# Nanobody variants against a response regulatory domain-containing protein

Target, a response regulatory domain-containing protein: MPTPRFKLCLLIDDNFIDNFVTRKILETGNFAEKIVVIQSAPEAIAKLQSKEIEPDVIFLDIRMPFMDGFEFLKEFDTLHLDDDKKIRIYMLSSSLDPVDFKLSSENKYITQFVHKPLTHKVLESLSA

Starting nanobody, numbered sequentially like the target: QVQLVESGGGLVQPGGSLRLSCAASGITSGIISMGWYRQAPGKQRELVARSYSDGSTDYADSVKGRFTISRDNDKSTVYLQMNSLKPEDTAVYYCNITQALAGGLVLRFSWGQGTQVTVSS

In silico complex, binder last:
């Protein structure tokens, strides 16, 4: 079995079904050694700040209650959680809203914008 | 996968000119836009100019008429001609590209390391 590209992948998405699908694709695609799913953006912030989790890559949903994906990234920046930009952050969207695309393209933390559902074909392009 | 190398920054007096260039290397297929952003100390990164693959362009209001973005169609290089420079143009200028991958299902954003532009008397 080839070694996965990443050691720890964090999936931040409030939707259980989307998380199940995304996790399954990541597992069968051997994307990371460990996959952690957090359904609450505020919880994810707390665990990142305390260093309870130290991911190499984050899949971040845009539409979440209480704190959406862009609000998450604003807090992430304010708390200096990755000043060296060592974490790859991929935004997940169930639609290609032009406003969300524009905001994603202008954010210094977001490396890729990915349309849900994640597929093995898409995952291969993310690994490249 | 894409590496961006900016050049052309430096120190210039008010009213002067500079030309920035950004060369993209590596896997450069699928580029749908190339552009320039800038960030002054203590300020947010802001759009300066962006060129799309369809030939259209966007400019920040503060640079219209003074700056011109252009692209080398045979090379993955974008240029920013900056004329009539003002002290408020002082910033680090970053090259940015967007690529469409996987039939458009993935958009990849790449940034350069930045080149300093300083406009002072």
């Amino acid at each position: 079995m080839p070694t996965p590209r990443f050691k720890l992948c964090l999936l931040i998405d409030d939707n259980f079904i989307d998380n199940f699908v995304t996790r399954k694709i990541l597992e069968t695609g051997n994307f990371a050694e460990k996959i952690v799913v957090i359904q609450s953006a505020p919880e994810a912030i707390a665990k990142l700040q305390s260093k309870e989790i130290e991911p190499d890559v984050i899949f971040l949903d845009i539409r979440m209650p209480f704190m959406d994906g862009f609000e998450f990234l604003k807090e992430f920046d304010t708390l200096h959680l990755d000043d060296d930009k060592k974490i790859r952050i991929y935004m997940l969207s169930s639609s290609l809203d032009p406003v969300d695309f524009k905001l994603s393209s202008e954010n210094k933390y977001i490396t890729q914008f990915v349309h849900k559902p994640l597929t093995h074909k898409v995952l291969e392009s993310l690994s490249a | 996968q894409v590496q961006l190398v900016e050049s052309g920054g430096g120190l210039v007096q008010p009213g002067g000119s500079l030309r920035l260039s950004c060369a993209a290397s590596g896997i450069t297929s699928g580029i749908i836009s190339m552009g320039w952003y800038r960030q002054a100390p203590g300020k947010q990164r802001e759009l300066v100019a962006r060129s799309y693959s369809d030939g259209s362009t966007d400019y920040a209001d503060s640079v219209k008429g003074r700056f011109t973005i252009s692209r080398d169609n045979d090379k993955s290089t974008v240029y920013l001609q900056m004329n009539s420079l003002k002290p408020e143009d002082t910033a680090v200028y970053y090259c940015n590209i967007t690529q469409a991958l996987a039939g458009g299902l993935v958009l990849r954003f790449s940034w350069g390391q930045g080149t300093q532009v300083t406009v002072s008397s």

All structures and binding effects here are computational predictions, with no experimental measurements behind them.

## Variant 1

With Tyr52→Thr, Asp58→Glu and Ala102→Leu, the nanobody is predicted to associate more readily than the starting design. In CDR2, Glu58 forms a salt bridge to target Lys102 that the shorter aspartate lacks, while position 52 stays free of steady contact. In CDR3, Leu102 rests against target Val122, which alanine only grazes. Either new contact could explain the gain, and all three swaps enter the incumbent.

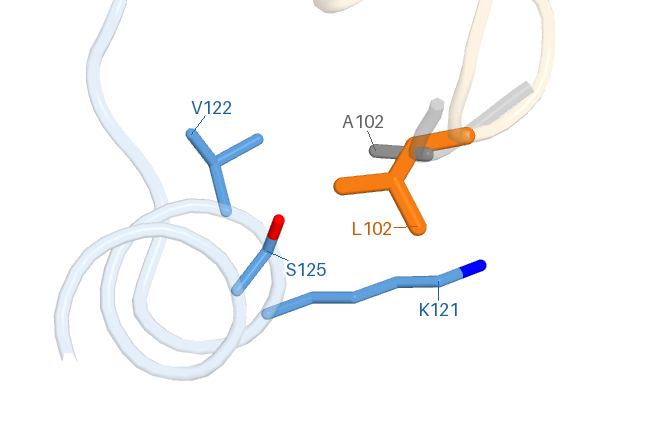
Ala102→Leu near target Lys121, Val122 and Ser125, with the old side chain gray, the new one orange and target residues blue. Here and below, any dashes link polar atoms that lie close in one sampled model; the text counts only contacts that most of the models share.

## Variant 2

Glu58→Asp and Leu102→Ala are expected to weaken the complex greatly, and no reliable binding arrangement emerges. These reversals shorten the side chains that reach target Lys102 and Val122. The binder's Thr52 remains, so it seems insufficient to explain the earlier gain alone. The incumbent stays.

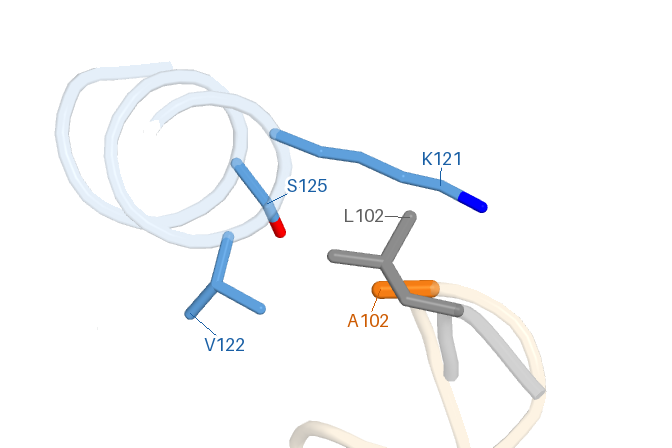
Leu102→Ala near target Lys121, Val122 and Ser125.

## Variant 3

The variant with Thr98→Glu and Leu107→Asn, both in CDR3, is predicted to bind worse than the incumbent. Asn107 keeps the backbone hydrogen bond to target Phe113 and the contact with Phe101, but no longer packs against Phe113. Binder Glu98 reaches target Phe101, while framework Tyr37 loses its hydrogen bond to target Glu106. Polar groups probably suit this aromatic patch poorly. Neither swap is kept.

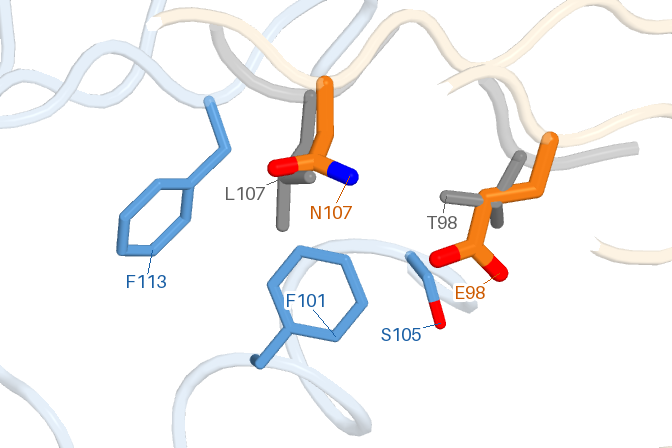
Leu107→Asn and Thr98→Glu near target Phe101, Ser105 and Phe113.

## Variant 4

Leu102→Pro and Val106→Ile severely undermine the modelled interaction. In CDR3, Ile106 adds target Val114 to valine's contacts with Gln112 and Val122, but Pro102 lets go of Val122. That lost hydrophobic contact, or proline's restriction of the loop, may outweigh the added packing. The incumbent stands.

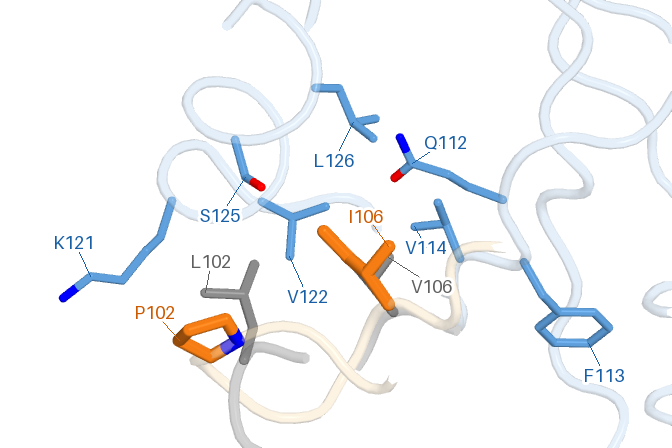
Val106→Ile and Leu102→Pro near target Gln112, Val114, Val122 and Leu126.

## Variant 5

Introduce Arg108→Thr and Phe109→Leu in CDR3, and predicted binding declines steeply, leaving no dependable model of the complex. In the incumbent, Arg108 leans on target Gln112, while Phe109 lies among target Ser104, Ser105 and Ile110 through Phe113, with a backbone hydrogen bond to Thr111. Leucine may be unable to fill the space this flat ring occupies. Both swaps are dropped.

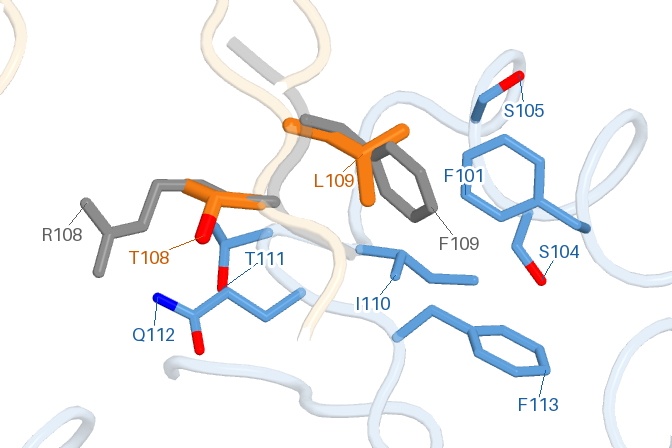
Phe109→Leu and Arg108→Thr near target Ser104, Ser105 and Ile110 through Phe113.

## Variant 6

Carrying Leu107→Ile and Phe109→Leu, the nanobody is predicted to associate far less readily than the incumbent, and cannot be placed with confidence. Isoleucine branches closer to the backbone, which could disturb the fit against target Phe101 and Phe113. However, binder Leu109 is common to this variant and the previous one, making the missing ring the likelier cause. The incumbent stays.

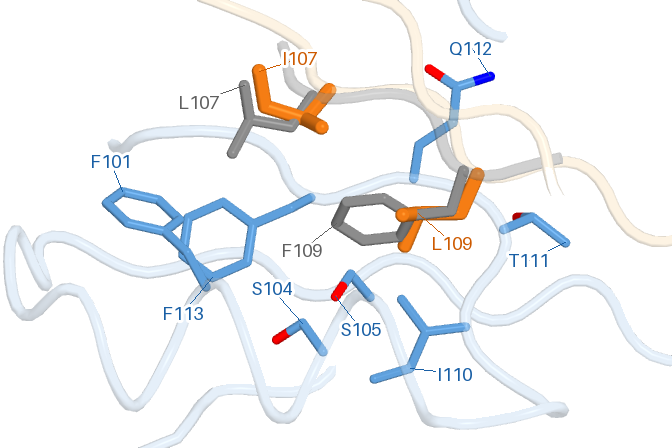
Phe109→Leu and Leu107→Ile near target Phe101, Ile110 and Phe113.

## Variant 7

Leu107→Met and Phe109→Val are expected to weaken the complex substantially. Both residues keep their backbone hydrogen bonds, but Met107 packs only against target Phe101, and Val109 only against target Ser105. Framework Arg45 and Trp111 pick up contacts with target Lys108. Backbone pairing and these additions apparently cannot replace the lost side-chain packing, and neither swap is kept.

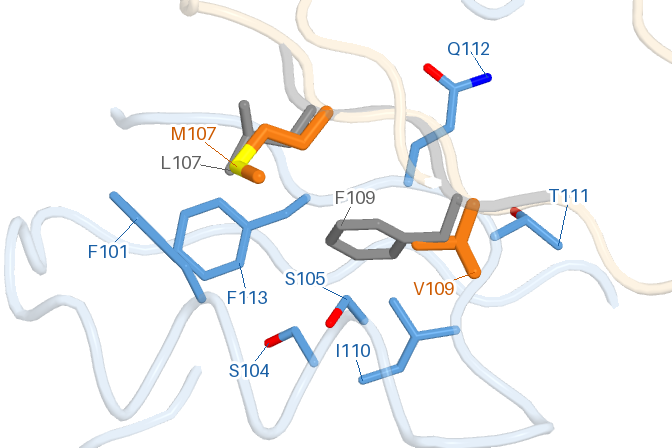
Phe109→Val and Leu107→Met near target Phe101, Ser105, Thr111 and Phe113.

## Variant 8

The variant with Asn96→Tyr and Leu102→Phe, both in CDR3, is predicted to bind worse. Phe102 spreads across target Lys121, Val122 and Ser125, but Tyr96 forfeits asparagine's hydrogen bond to the backbone of target Ser105. The salt bridge from binder Glu58 also disappears, as does binder Trp111's contact with target Glu106. Broader packing on one helix seems not to cover these losses, and the incumbent stands.

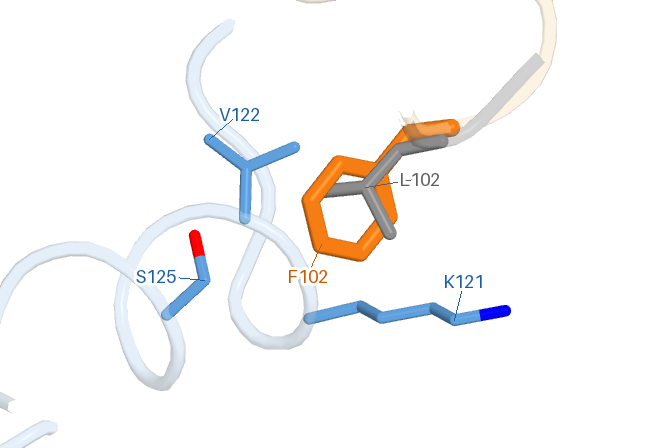
Leu102→Phe near target Lys121, Val122 and Ser125.

## Variant 9

Ser33→Ala and Leu107→Phe reinforce the modelled interaction. Position 33, in CDR1, makes no steady contact either way. Phe107 retains leucine's packing against target Phe101 and Phe113 and its backbone hydrogen bond. Binder Thr98 and Phe109 now also meet target Phe101, and binder Val106 reaches target Val114, although Phe109 leaves target Gln112. A tighter aromatic cluster is plausible, but the swaps are not tested separately. Both join the incumbent.

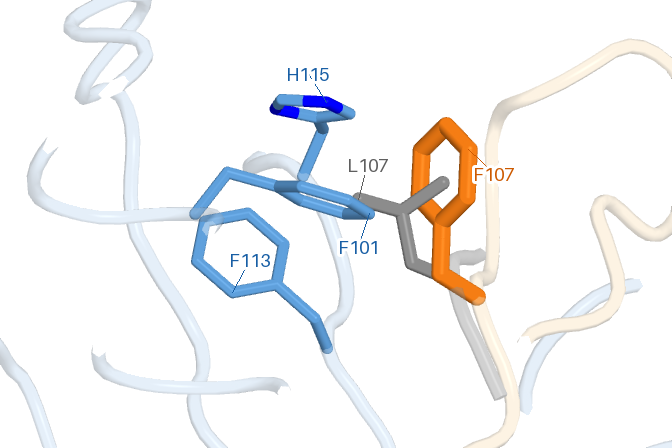
Leu107→Phe near target Phe101, Phe113 and His115.

## Variant 10

Introduce Glu58→Gly, Asn96→Phe and Phe107→Gly, and predicted binding falls sharply, with no trustworthy placement on the target. The glycines remove both the charge that pairs with target Lys102 and the ring against target Phe101 and Phe113. Binder position 96 also turns bulky and nonpolar beside target Ser105. Any of these could matter, and none is kept.

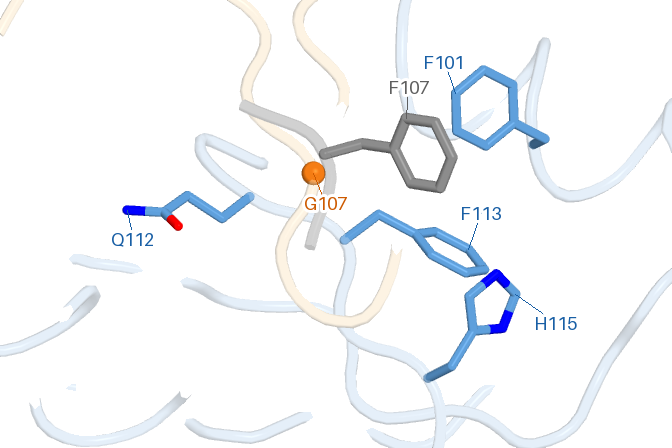
Phe107→Gly, laid onto the incumbent's pose, near target Phe101, Gln112, Phe113 and His115.

## Variant 11

With Asp54→Ser and Arg108→Ser, the nanobody is predicted to associate more readily than the incumbent. Position 54, in CDR2, has no steady contact before or after. Ser108 only brushes target Thr111 and Gln112, whereas arginine packs against Gln112. The contacts do not explain the gain, but they suggest the arginine is dispensable. Both swaps carry forward into the incumbent.

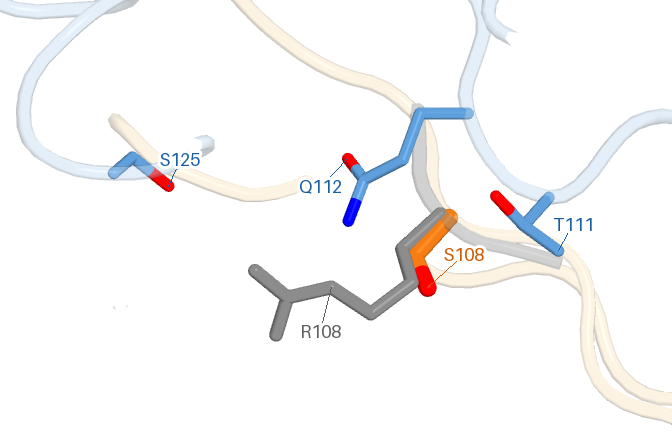
Arg108→Ser near target Thr111, Gln112 and Ser125.

## Variant 12

Leu105→Ile and Phe107→Trp are expected to weaken the complex. In CDR3, Ile105 gains a backbone hydrogen bond to target His115 but loses the packing on Val122. Trp107 keeps its backbone bond yet packs against neither target Phe101 nor Phe113, and binder Thr98 also leaves Phe101. The larger ring may not fit this patch. The incumbent stays.

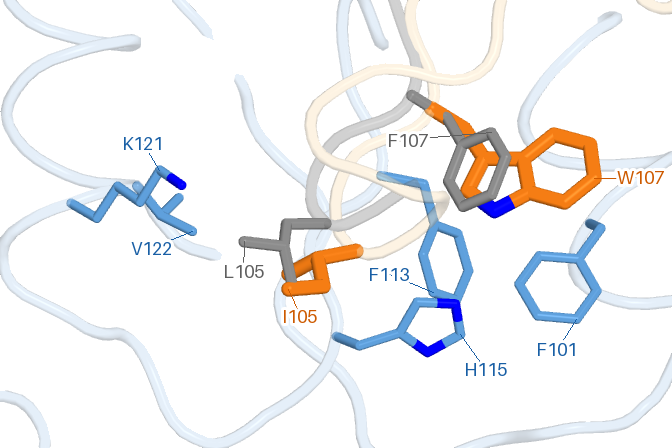
Phe107→Trp and Leu105→Ile near target Phe101, Phe113, His115 and Val122.

## Variant 13

The variant with Thr98→Glu and Leu102→Ala is predicted to bind much worse. Glu98 only skims target Phe101, and Ala102 scarcely reaches target Val122, loosening both hydrophobic contacts. Binder Tyr37 and Asn96 lose their hydrogen bonds to target Glu106 and Ser105. The Tyr37 bond also disappears in the earlier Glu98 variant, hinting that the added charge disturbs this region. Neither swap is kept.

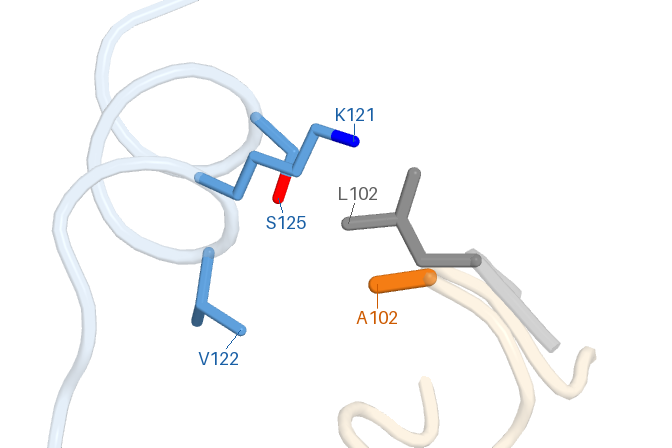
Leu102→Ala near target Lys121, Val122 and Ser125.

## Variant 14

Phe107→Leu, Ser108→Arg and Phe109→Pro badly undermine the modelled interaction, and no convincing complex forms. The first two restore residues that earlier incumbents accommodate, so suspicion falls on binder Pro109. Proline removes the aromatic ring and lacks the backbone NH that could pair with target Thr111. The incumbent stands.

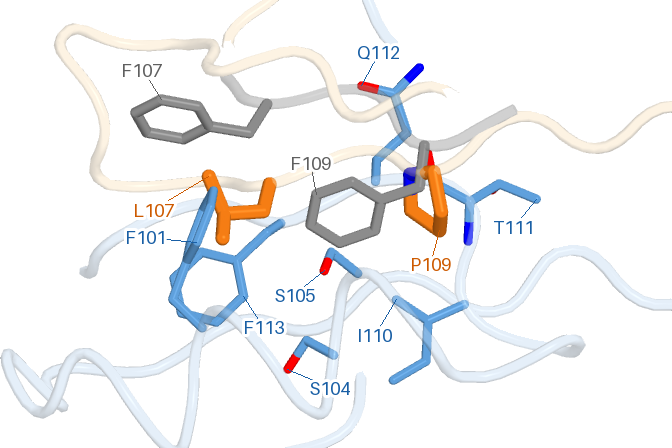
Phe109→Pro and Phe107→Leu, laid onto the incumbent's pose, near target Phe101, Thr111 and Phe113.

## Variant 15

Introduce Glu58→Lys, Phe107→Gln and Phe109→Gln, and predicted binding drops heavily, with the nanobody's position left uncertain. Lys58 would likely repel target Lys102, and the glutamines put polar amides where two rings meet target Phe101 and Phe113. Their separate effects are unresolved, and all three are dropped.

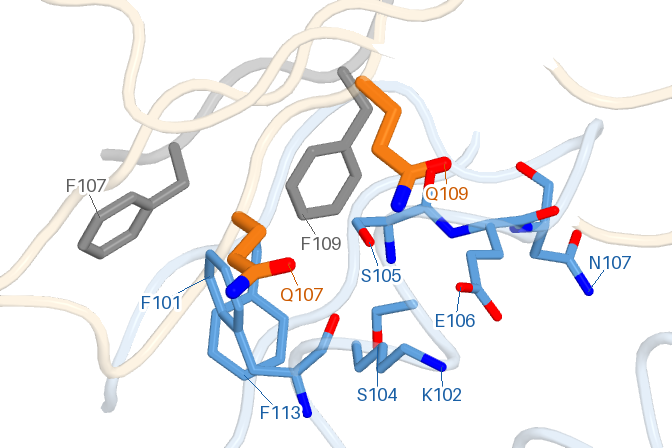
Phe109→Gln and Phe107→Gln, laid onto the incumbent's pose, near target Phe101, Lys102, Ser105 and Phe113.

## Variant 16

With Asn96→Val and Phe109→Ala, the nanobody is predicted to associate far less readily, again without a reliable bound structure. Valine's side chain cannot hydrogen-bond to the backbone of target Ser105, and alanine probably leaves the space between target Phe101, Ile110 and Phe113 largely empty. The incumbent stays.

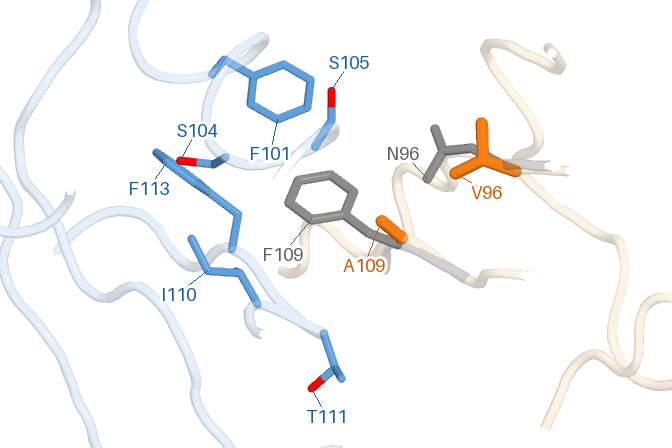
Phe109→Ala and Asn96→Val, laid onto the incumbent's pose, near target Phe101, Ser105, Ile110 and Phe113.

## The resulting design

Variant 11 is the best overall, predicted to bind far better than the start through a confidently modelled interface. It carries Ser33→Ala, Tyr52→Thr, Asp54→Ser, Asp58→Glu, Ala102→Leu, Leu107→Phe and Arg108→Ser.

Final sequence: QVQLVESGGGLVQPGGSLRLSCAASGITSGIIAMGWYRQAPGKQRELVARSTSSGSTEYADSVKGRFTISRDNDKSTVYLQMNSLKPEDTAVYYCNITQALLGGLVFSFSWGQGTQVTVSS

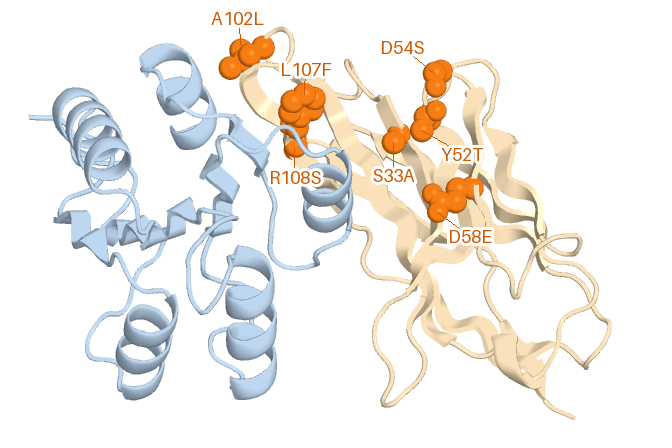
The whole final complex, with the target pale blue, the binder pale orange and side chains that differ from the start as orange spheres.

## What this target wants

The predictions favor a CDR3 that pairs through its backbone with target Thr111 and Phe113 and sets phenylalanines at binder positions 107 and 109 against target Phe101 and Phe113. Binder Phe109 looks least replaceable: every variant lacking it fares far worse, though always alongside other swaps. Binder Leu102, Leu105 and Val106 supply medium-sized aliphatic side chains around target Val122, and a small serine suffices at binder position 108.

Around this core, the models favor binder Glu58 reaching target Lys102, Asn96 bonding to the backbone of target Ser105, and an uncharged Thr98 against target Phe101. Framework Tyr37 and Trp111 meet target Glu106. Framework Arg45 sits near the like-charged target Lys85, a possible liability that remains untested.

On the evidence of these combined swaps, the predictions argue against binder variants that lose the ring at 109, put polar residues or tryptophan at 107, place glutamate at 98, shorten or rigidify Leu102, or give up Glu58 or Asn96.